Researcher: The target is a DUF2922 domain-containing protein from Selenomonas.

Its sequence is: MKTLKMVFTLEAGGNITYSLNDPKEGLTRKEVTDVMQTMLDKKAVESAGEIATAIKDAYIYDASRLELE

The starting nanobody is: QVQLQESGGGLVQAGGSLRLSCAASGSLSNVLRMGWYRQAPGKQRELVAAINFSGSPSYANSVKGRFTISRDNAANTVYLQMNSLKPEDTAVYYCNVLILNSLIRLYDYWGQGTQVTVSS

Computed backbone of the complex, before any changes:
């Protein structure tokens, strides 16, 4: 299963991550960081009143479970 | 597409209470934030309260301790309980839903607004 992880730096130095399940195939870093910047510009990302101020990281987390036989 | 239906506004005396409701319908997967903005005549629209994807609420300093935002995920409805209302709370209150979809497109949806008038 693939999950897009969008990691932001909060004003006081902590992090917050927004996760999007089943993102479209073929996402580029530019597409993701462009939308993350728009989220910052809209002040849409916060934790308990602490606003996110920077993009920290963006990546696809892809995990599967292998059954033992 | 998302449709927002606001209710609960009206005329109230200072010190009174109102509860605003915003029911959201349509394509509501991946809601990033739901909240309330307000705009008084001659002023810019300002954020009043929001609740984000993690369930964490936030408030403008001018309403902290008086207003409470909550969300019913099953009904896709966000509420604003407004207590200890003051004349300066008089404004049109707008519901807002922010969605990030699987195509990495960000959409803002706005309600029509509901008038809140606080008399002395």

Modeller: All structures and binding outcomes here are computed predictions, and none is an experimental measurement.

Researcher: Numbering each chain sequentially, with no antibody scheme, the first variant is L32I+L103N. The binder's Leu32, in CDR1, rests against the target's Tyr18 and Met39, while Leu103, in CDR3, meets the target's Lys24. What happens?

Modeller: The pair is predicted to boost binding and becomes the current lead. Both new residues keep the old partners. Elsewhere, binder Phe53 reaches target Val45, and binder Arg33 loses a hydrogen bond to the target backbone at Lys43. These shifts don't clearly explain the gain, and neither substitution can be credited alone.

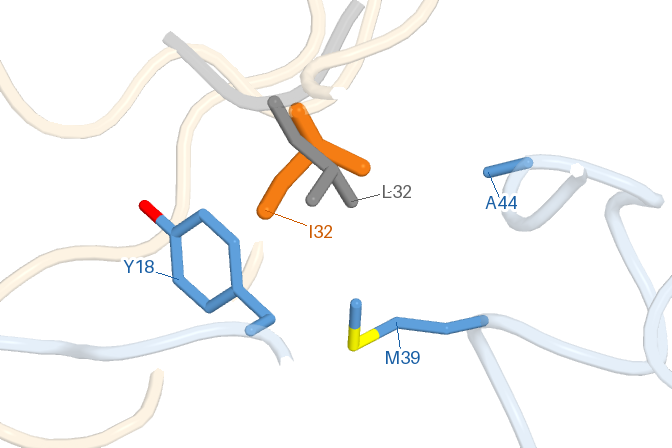
L32I is shown beside Tyr18, Met39 and Ala44, with the old side chain gray, the new one orange and the target's residues blue. In every panel, a dashed line is a polar contact in that particular model; a bond that most other predictions lack is treated as absent in the text.

Researcher: The new Asn103 lies against the target's Lys24. What does N103A do?

Modeller: Computed binding is about the same, so Asn103 stays. Alanine only grazes Lys24, and a backbone hydrogen bond between binder Asn30 and target Tyr18 drops out. Close side-chain contact with Lys24 seems to contribute little.

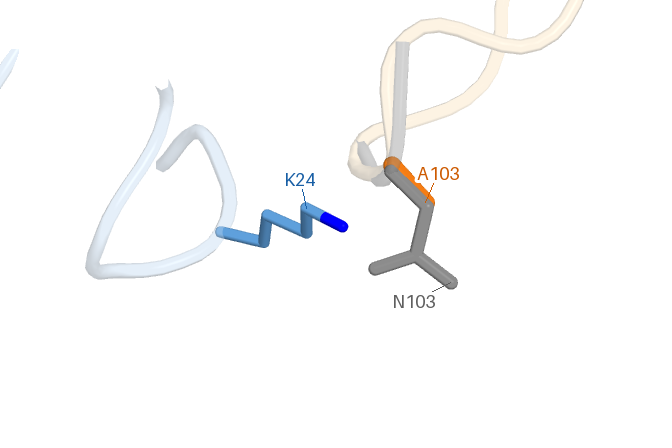
N103A is shown beside the target's Lys24.

Researcher: Ile104, in CDR3, sits among the target's Leu4, Leu27 and Val35. How does I104L fare?

Modeller: It is predicted to be harmless but no help, and is not kept. Leucine holds those contacts and adds the target's Val32, while binder Ile32 reaches target Ala44. This hydrophobic patch apparently accepts either branching pattern.

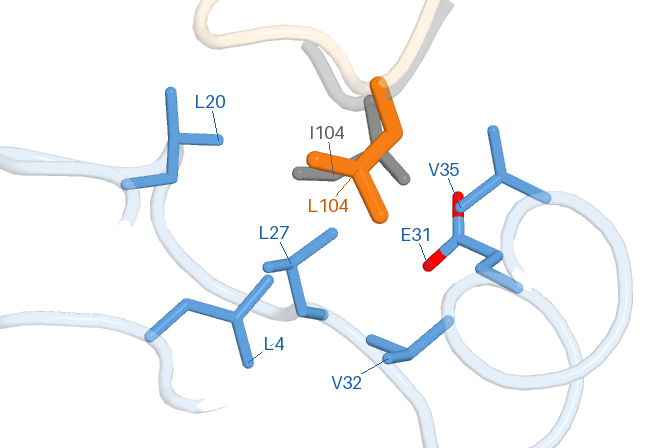
I104L is shown with the target's Leu4, Leu27, Val32 and Val35.

Researcher: In CDR2, Ser54 hydrogen-bonds to the target backbone at Glu46. What about S54L?

Modeller: The calculation has no real preference, so the current lead stands. Leucine trades that bond for contact with the target's Ile16, while binder Asn52 and Phe53 lose their packing against target Glu46 and Val45, respectively. The gain and losses may cancel.

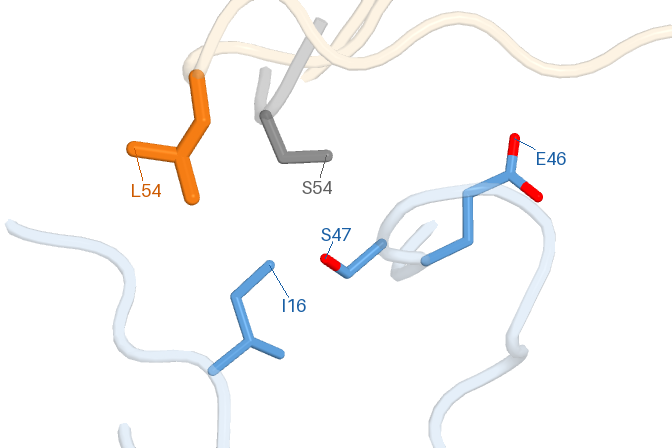
S54L is shown near the target's Ile16, Glu46 and Ser47.

Researcher: Leu106, in CDR3, leans on a target helix at Val35, Thr38 and Met39. What follows from L106I?

Modeller: Predicted binding hardly moves, and Leu106 remains. Isoleucine keeps Val35 and Thr38 but misses Met39. The binder's Asn52, Phe53 and Ile104 also slip from the target's Glu46, Val45 and Leu4. An aliphatic side chain covering part of the helix may be sufficient.

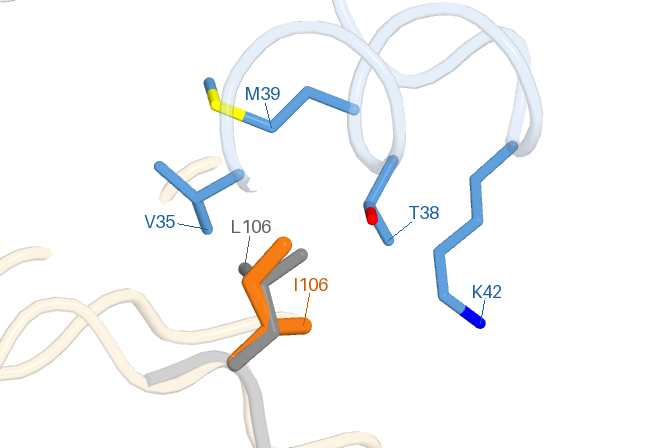
L106I is shown with the target's Val35, Thr38, Met39 and Lys42.

Researcher: Ser58, in CDR2, makes a hydrogen bond to the target's Glu46. How does S58T compare?

Modeller: It is expected to bind about equally well and is not carried forward. Threonine keeps the bond and adds packing against Glu46, though binder Asn30 loses its backbone hydrogen bond with target Tyr18. The hydroxyl common to serine and threonine probably does the same job in both.

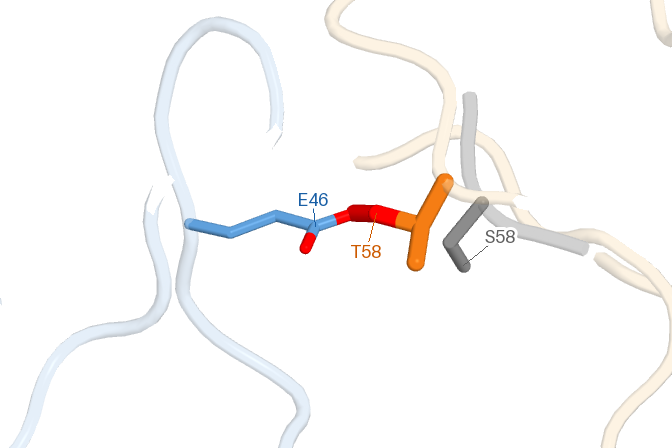
S58T is shown next to the target's Glu46.

Researcher: Ser102, in CDR3, forms a backbone-to-backbone hydrogen bond with the target's Lys24. What is the result of S102T?

Modeller: Computed binding goes up, and this variant becomes the current lead. Threonine preserves the backbone bond and also touches Asp22 in the same target loop, so its extra methyl group plausibly improves the fit. Binder Leu106 gains contact with target Lys42, while the binder's Asn52, Phe53 and Ile104 lose packing against the target's Glu46, Val45 and Leu4.

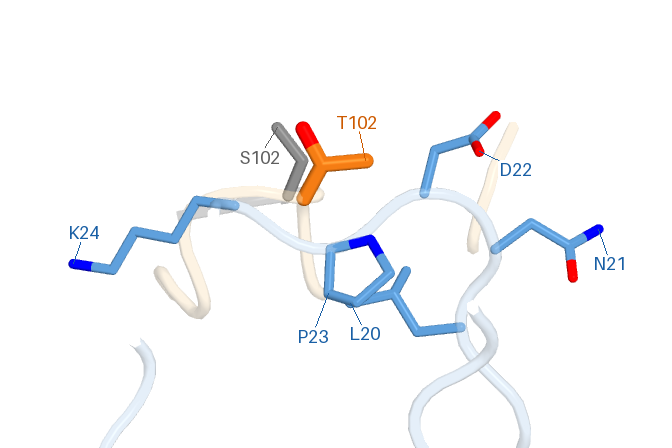
S102T is shown along the target stretch from Leu20 to Lys24.

Researcher: Next is N30Q+T102F. Asn30, in CDR1, has a backbone hydrogen bond with target Tyr18 and touches target Leu20, while Thr102 meets the target's Asp22 and Lys24. How do they fare?

Modeller: The pair is predicted to diminish binding and is dropped. Gln30 loses the Tyr18 bond and only brushes the target's Ser19 and Leu20. Phe102 keeps the Lys24 backbone bond but leaves Asp22, and binder Leu100 parts from Tyr18. A looser fit at either substituted site could be responsible.

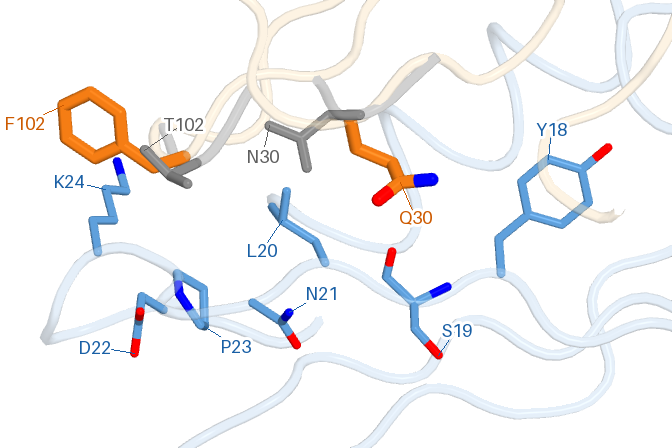
N30Q+T102F is shown along the target stretch from Tyr18 to Lys24.

Researcher: Leu100, in CDR3, nestles among the target's Met6, Tyr18 and Val35. What does L100F give?

Modeller: It is expected to be a much weaker binder, so Leu100 stays. The ring keeps those partners and adds the target's Leu20, while binder Leu106 loses target Lys42. The contacts alone don't explain so large a drop. A rigid ring may fit poorly between the target's strands and helix, even while touching more of them.

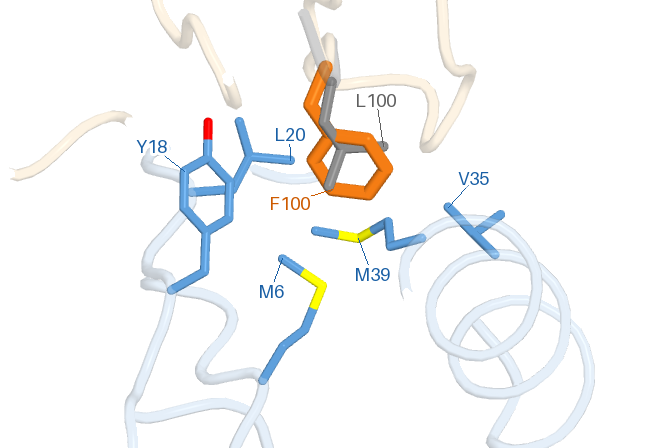
L100F is shown among the target's Met6, Tyr18, Leu20, Val35 and Met39.

Researcher: What about N30Q+I32T? Binder Asn30 engages the target's Tyr18 and Leu20, and binder Ile32 contacts its Tyr18 and Met39.

Modeller: The calculation rates this about level, and the current lead is unchanged. Gln30 stays against Leu20 and hydrogen-bonds to the target backbone at Ser19, while Thr32 keeps only Tyr18. Among other shifts, binder Ser58 moves its hydrogen bond from target Glu46 to the Gly49 backbone. Since glutamine is tolerated here, Phe102 looks the likelier cause of the N30Q+T102F loss, although Thr32 could be compensating.

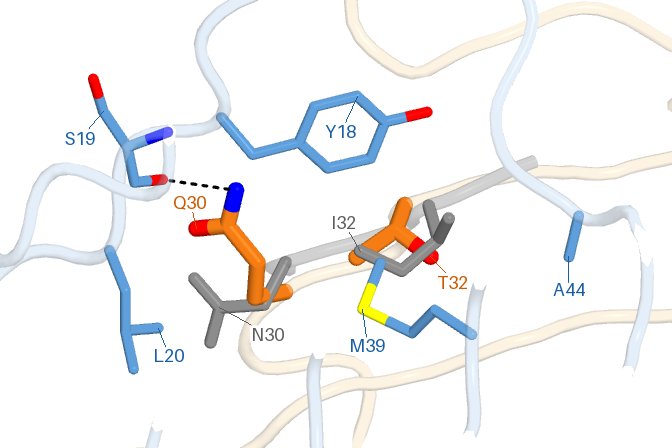
N30Q+I32T is shown with the target's Tyr18, Ser19, Leu20 and Met39.

Researcher: Phe53, in CDR2, lies across Ile16, Thr17 and Tyr18 on a target strand. How does F53L do?

Modeller: It is predicted to be harmful and is not kept. Leucine finds no stable contact with the target, and binder Leu100 and Leu106 shift their contacts along the helix. The broad aromatic ring probably provides a reach across the strand that leucine lacks.

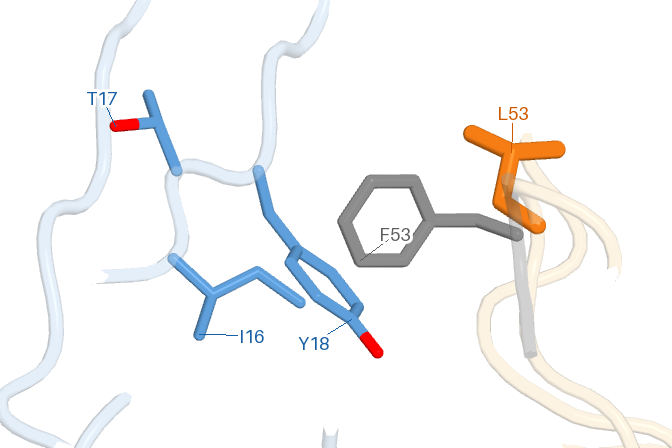
F53L is shown beside the target's Ile16, Thr17 and Tyr18.

Researcher: Binder Thr102 touches target Asp22 and bonds to the backbone of Lys24. What happens with T102V?

Modeller: Computed binding is essentially unchanged, and threonine remains. Valine makes the same contacts. It has a similar shape without the hydroxyl, which suggests that threonine's advantage over serine comes from its compact, beta-branched form.

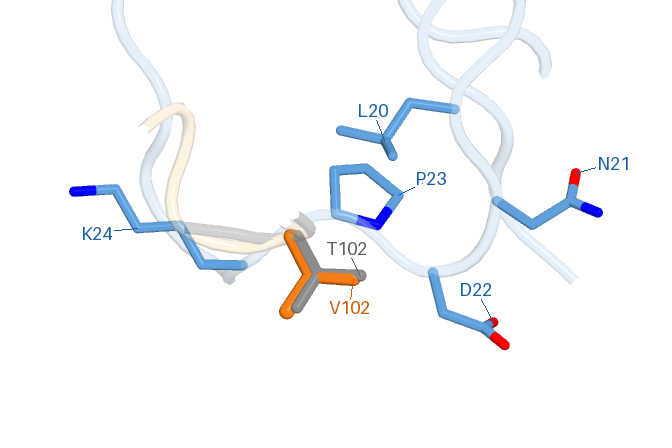
T102V is shown with the target's Asp22, Pro23 and Lys24.

Researcher: And S58D, at the binder serine that hydrogen-bonds to the target's Glu46?

Modeller: It is disfavored by the calculation, so Ser58 stays. Aspartate loses the bond and puts a negative charge against the negative Glu46. Repulsion is the likely cost, and new contacts nearby, such as binder Phe53 with target Val45 and binder Ser56 with target Ser47, apparently don't offset it.

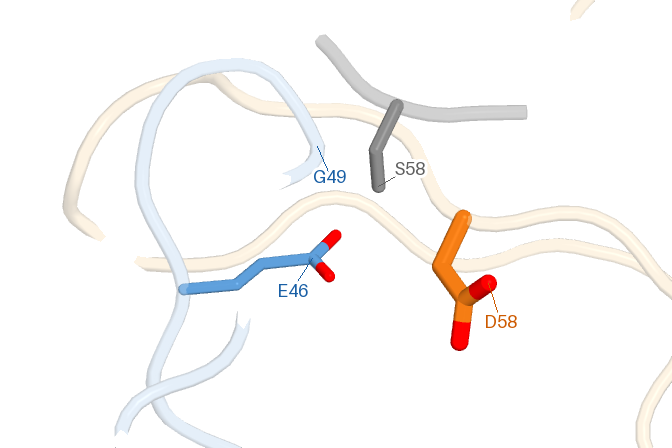
S58D is shown near the target's Glu46 and Gly49.

Researcher: In the current lead, Ser54 has no consistent contact with the target. What does S54D do?

Modeller: It is predicted to boost binding greatly, and this variant becomes the current lead. Aspartate fits against the target's Ile16 and Ser47 and hydrogen-bonds to Ser47. The binder's Asn52, Phe53 and Ser56 gain packing against the target's Glu46, Val45 and Ala48, although Asn52 loses its bond to the Glu46 backbone. The carboxylate may anchor CDR2 to this loop through a polar interaction that leucine could not offer.

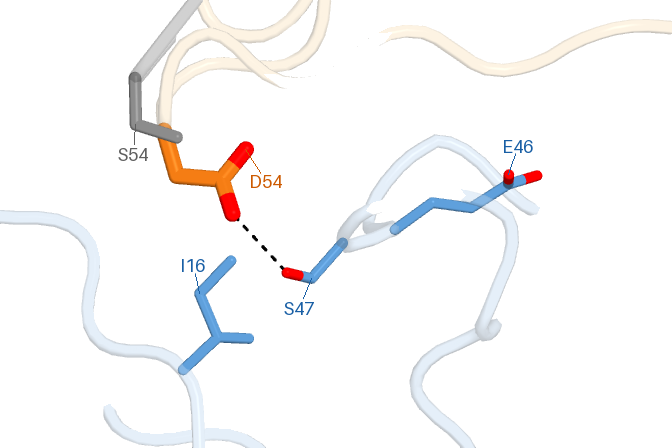
S54D is shown with the target's Ile16, Glu46 and Ser47.

Researcher: Binder Asn52 now rests on target Glu46, and Phe53 spans the target's Ile16, Thr17, Tyr18 and Val45. How does N52R+F53I compare?

Modeller: Computed binding goes down sharply, and the pair is discarded. Arg52 reaches Ile16 and Tyr18 and bonds to the Glu46 backbone, but Ile53 makes no lasting contact. Binder Asp54 also loses Ile16, and CDR1 gives up some contacts. Losing the ring probably hurts, as in F53L, and arginine may add to that by displacing its neighbors.

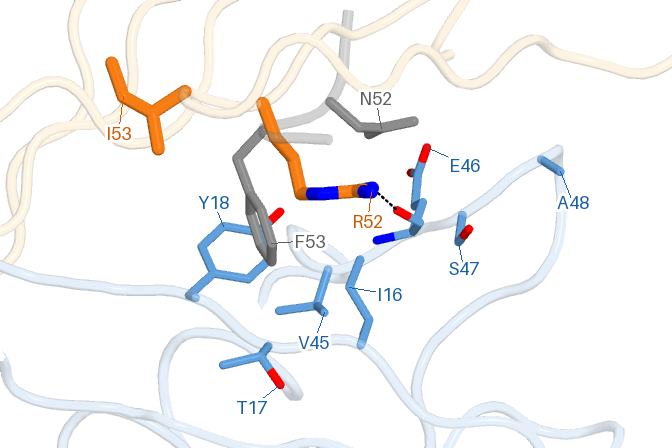
N52R+F53I is shown with the target's Ile16, Thr17, Tyr18, Val45 and Glu46.

Researcher: What about N52R+N103R, where the two asparagines touch the target's Glu46 and Lys24, respectively?

Modeller: This variant is expected to be a far weaker binder and is not kept. Arg52 bonds to the Glu46 backbone and lies against target Glu46 and Ser47, but binder Arg33 loses its salt bridge to Glu46, and binder Asp54 again leaves target Ile16. Arg103 brings a positive charge close to the positive Lys24. Disruption around CDR2, repulsion at CDR3, or both could account for the drop.

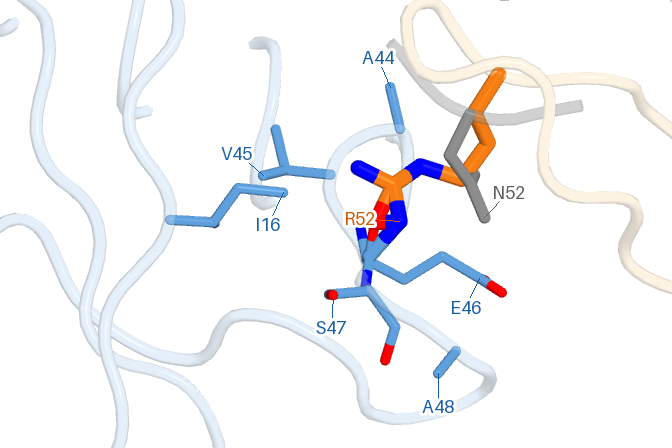
N52R is shown with the target's Ile16 and the stretch from Ala44 to Ala48.

Researcher: Binder Ser58 bonds to target Glu46, and Leu106 covers the target's Val35, Thr38 and Met39. What comes of S58R+L106S?

Modeller: It is strongly disfavored by the calculation, so the current lead holds. Arg58 forms a salt bridge with Glu46 and a hydrogen bond to the target backbone at Lys43, but binder Arg33 loses those very interactions. Ser106 only skims Val35 and Thr38. The new arginine may merely replace existing contacts while serine uncovers the helix, though the two effects can't be separated.

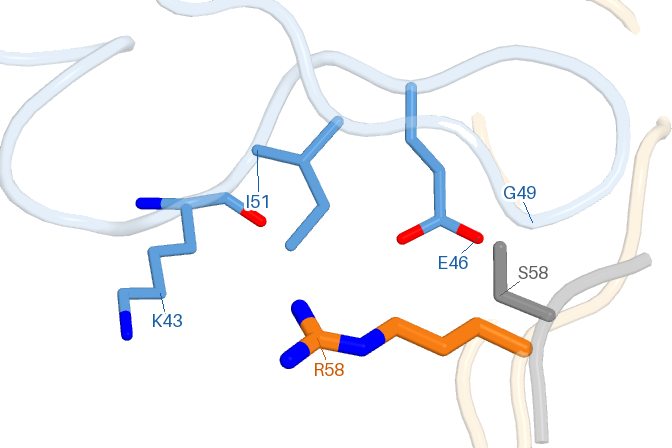
S58R is shown near the target's Lys43, Glu46, Gly49 and Ile51.

Researcher: Binder Asp54 touches the target's Ile16 and hydrogen-bonds to its Ser47. How does D54N fare?

Modeller: It is predicted to be very harmful, and Asp54 stays. Asparagine loses the Ser47 bond and makes only glancing contact with the target's Ile16, Glu46 and Ser47. Binder Arg33 loses its salt bridge, and binder Ser56 its packing against target Ala48. Because the two side chains are so close in size, the carboxylate itself seems to matter, perhaps as a stronger hydrogen-bond acceptor, since it contacts no positive target residue.

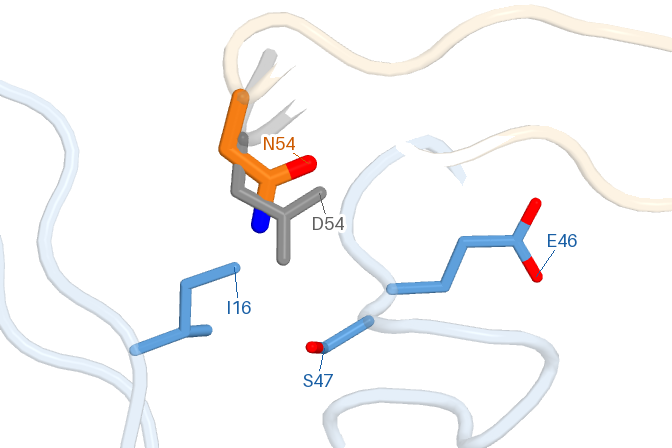
D54N is shown beside the target's Ile16, Glu46 and Ser47.

Researcher: In the current lead, Ile104 contacts the target's Leu27 and Val35. What does I104L do in this setting?

Modeller: Predicted binding stays about the same, so isoleucine is retained. Leucine keeps both partners and adds the target's Leu4. As before, the patch seems equally well served by either side chain.

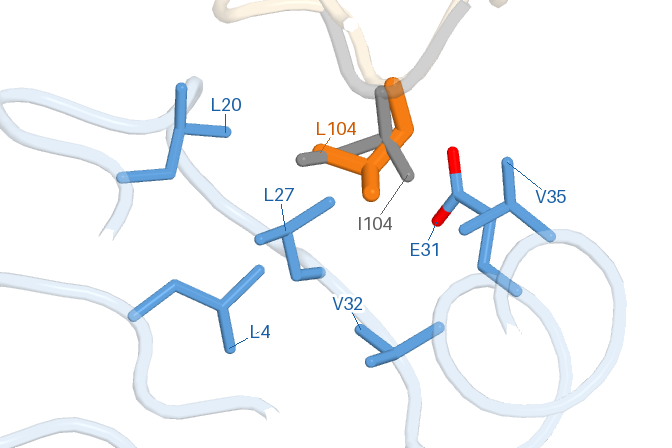
I104L is shown among the target's Leu4, Leu27 and Val35.

Researcher: Which design comes out best overall?

Modeller: The one carrying L32I+S54D+S102T+L103N. It is expected to be a far stronger binder than the starting nanobody, and its interface is predicted with confidence.

Its sequence is: QVQLQESGGGLVQAGGSLRLSCAASGSLSNVIRMGWYRQAPGKQRELVAAINFDGSPSYANSVKGRFTISRDNAANTVYLQMNSLKPEDTAVYYCNVLILNTNIRLYDYWGQGTQVTVSS

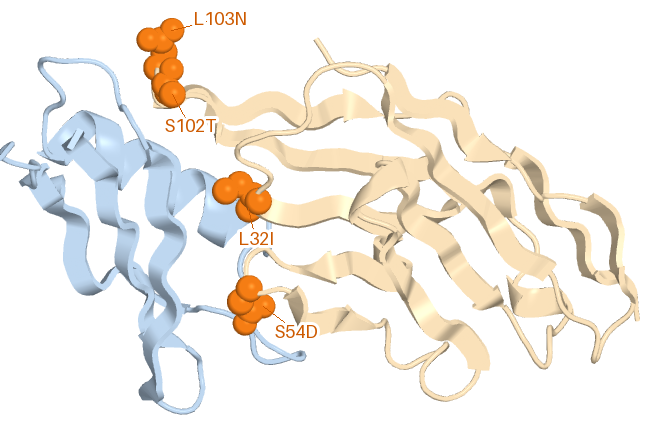
The whole final complex is shown with the target pale blue, the binder pale orange and the side chains that differ from the start as orange spheres.

Researcher: What does this target want from a binder?

Modeller: In CDR2, the predictions favor an aspartate at 54 bonding to the target's Ser47, next to an aromatic ring at 53 lying across the target strand from Ile16 to Tyr18. Serine or threonine at 58 suits the target's Glu46. The binder's Arg33 and Asp108 form modelled salt bridges with the target's Glu46 and Lys42, though no substitution tests them.

In CDR3, they favor aliphatic side chains over the hydrophobic surface around the target's Val35: leucine at 100, and leucine or isoleucine at 104 and 106. Position 102 does best with a small beta-branched residue that touches target Asp22 while its backbone bonds to Lys24. Binder positions 30, 32 and 103 appear more tolerant.

The predictions argue against phenylalanine at 100, leucine at 53, asparagine at 54 and a negative charge at 58. Arginine at 52, 58 or 103, isoleucine at 53, phenylalanine at 102 and serine at 106 are suspect too, but appear only in paired substitutions. Extra contacts often bring no computed gain here, so the better guide is whether a side chain's shape and charge suit its site.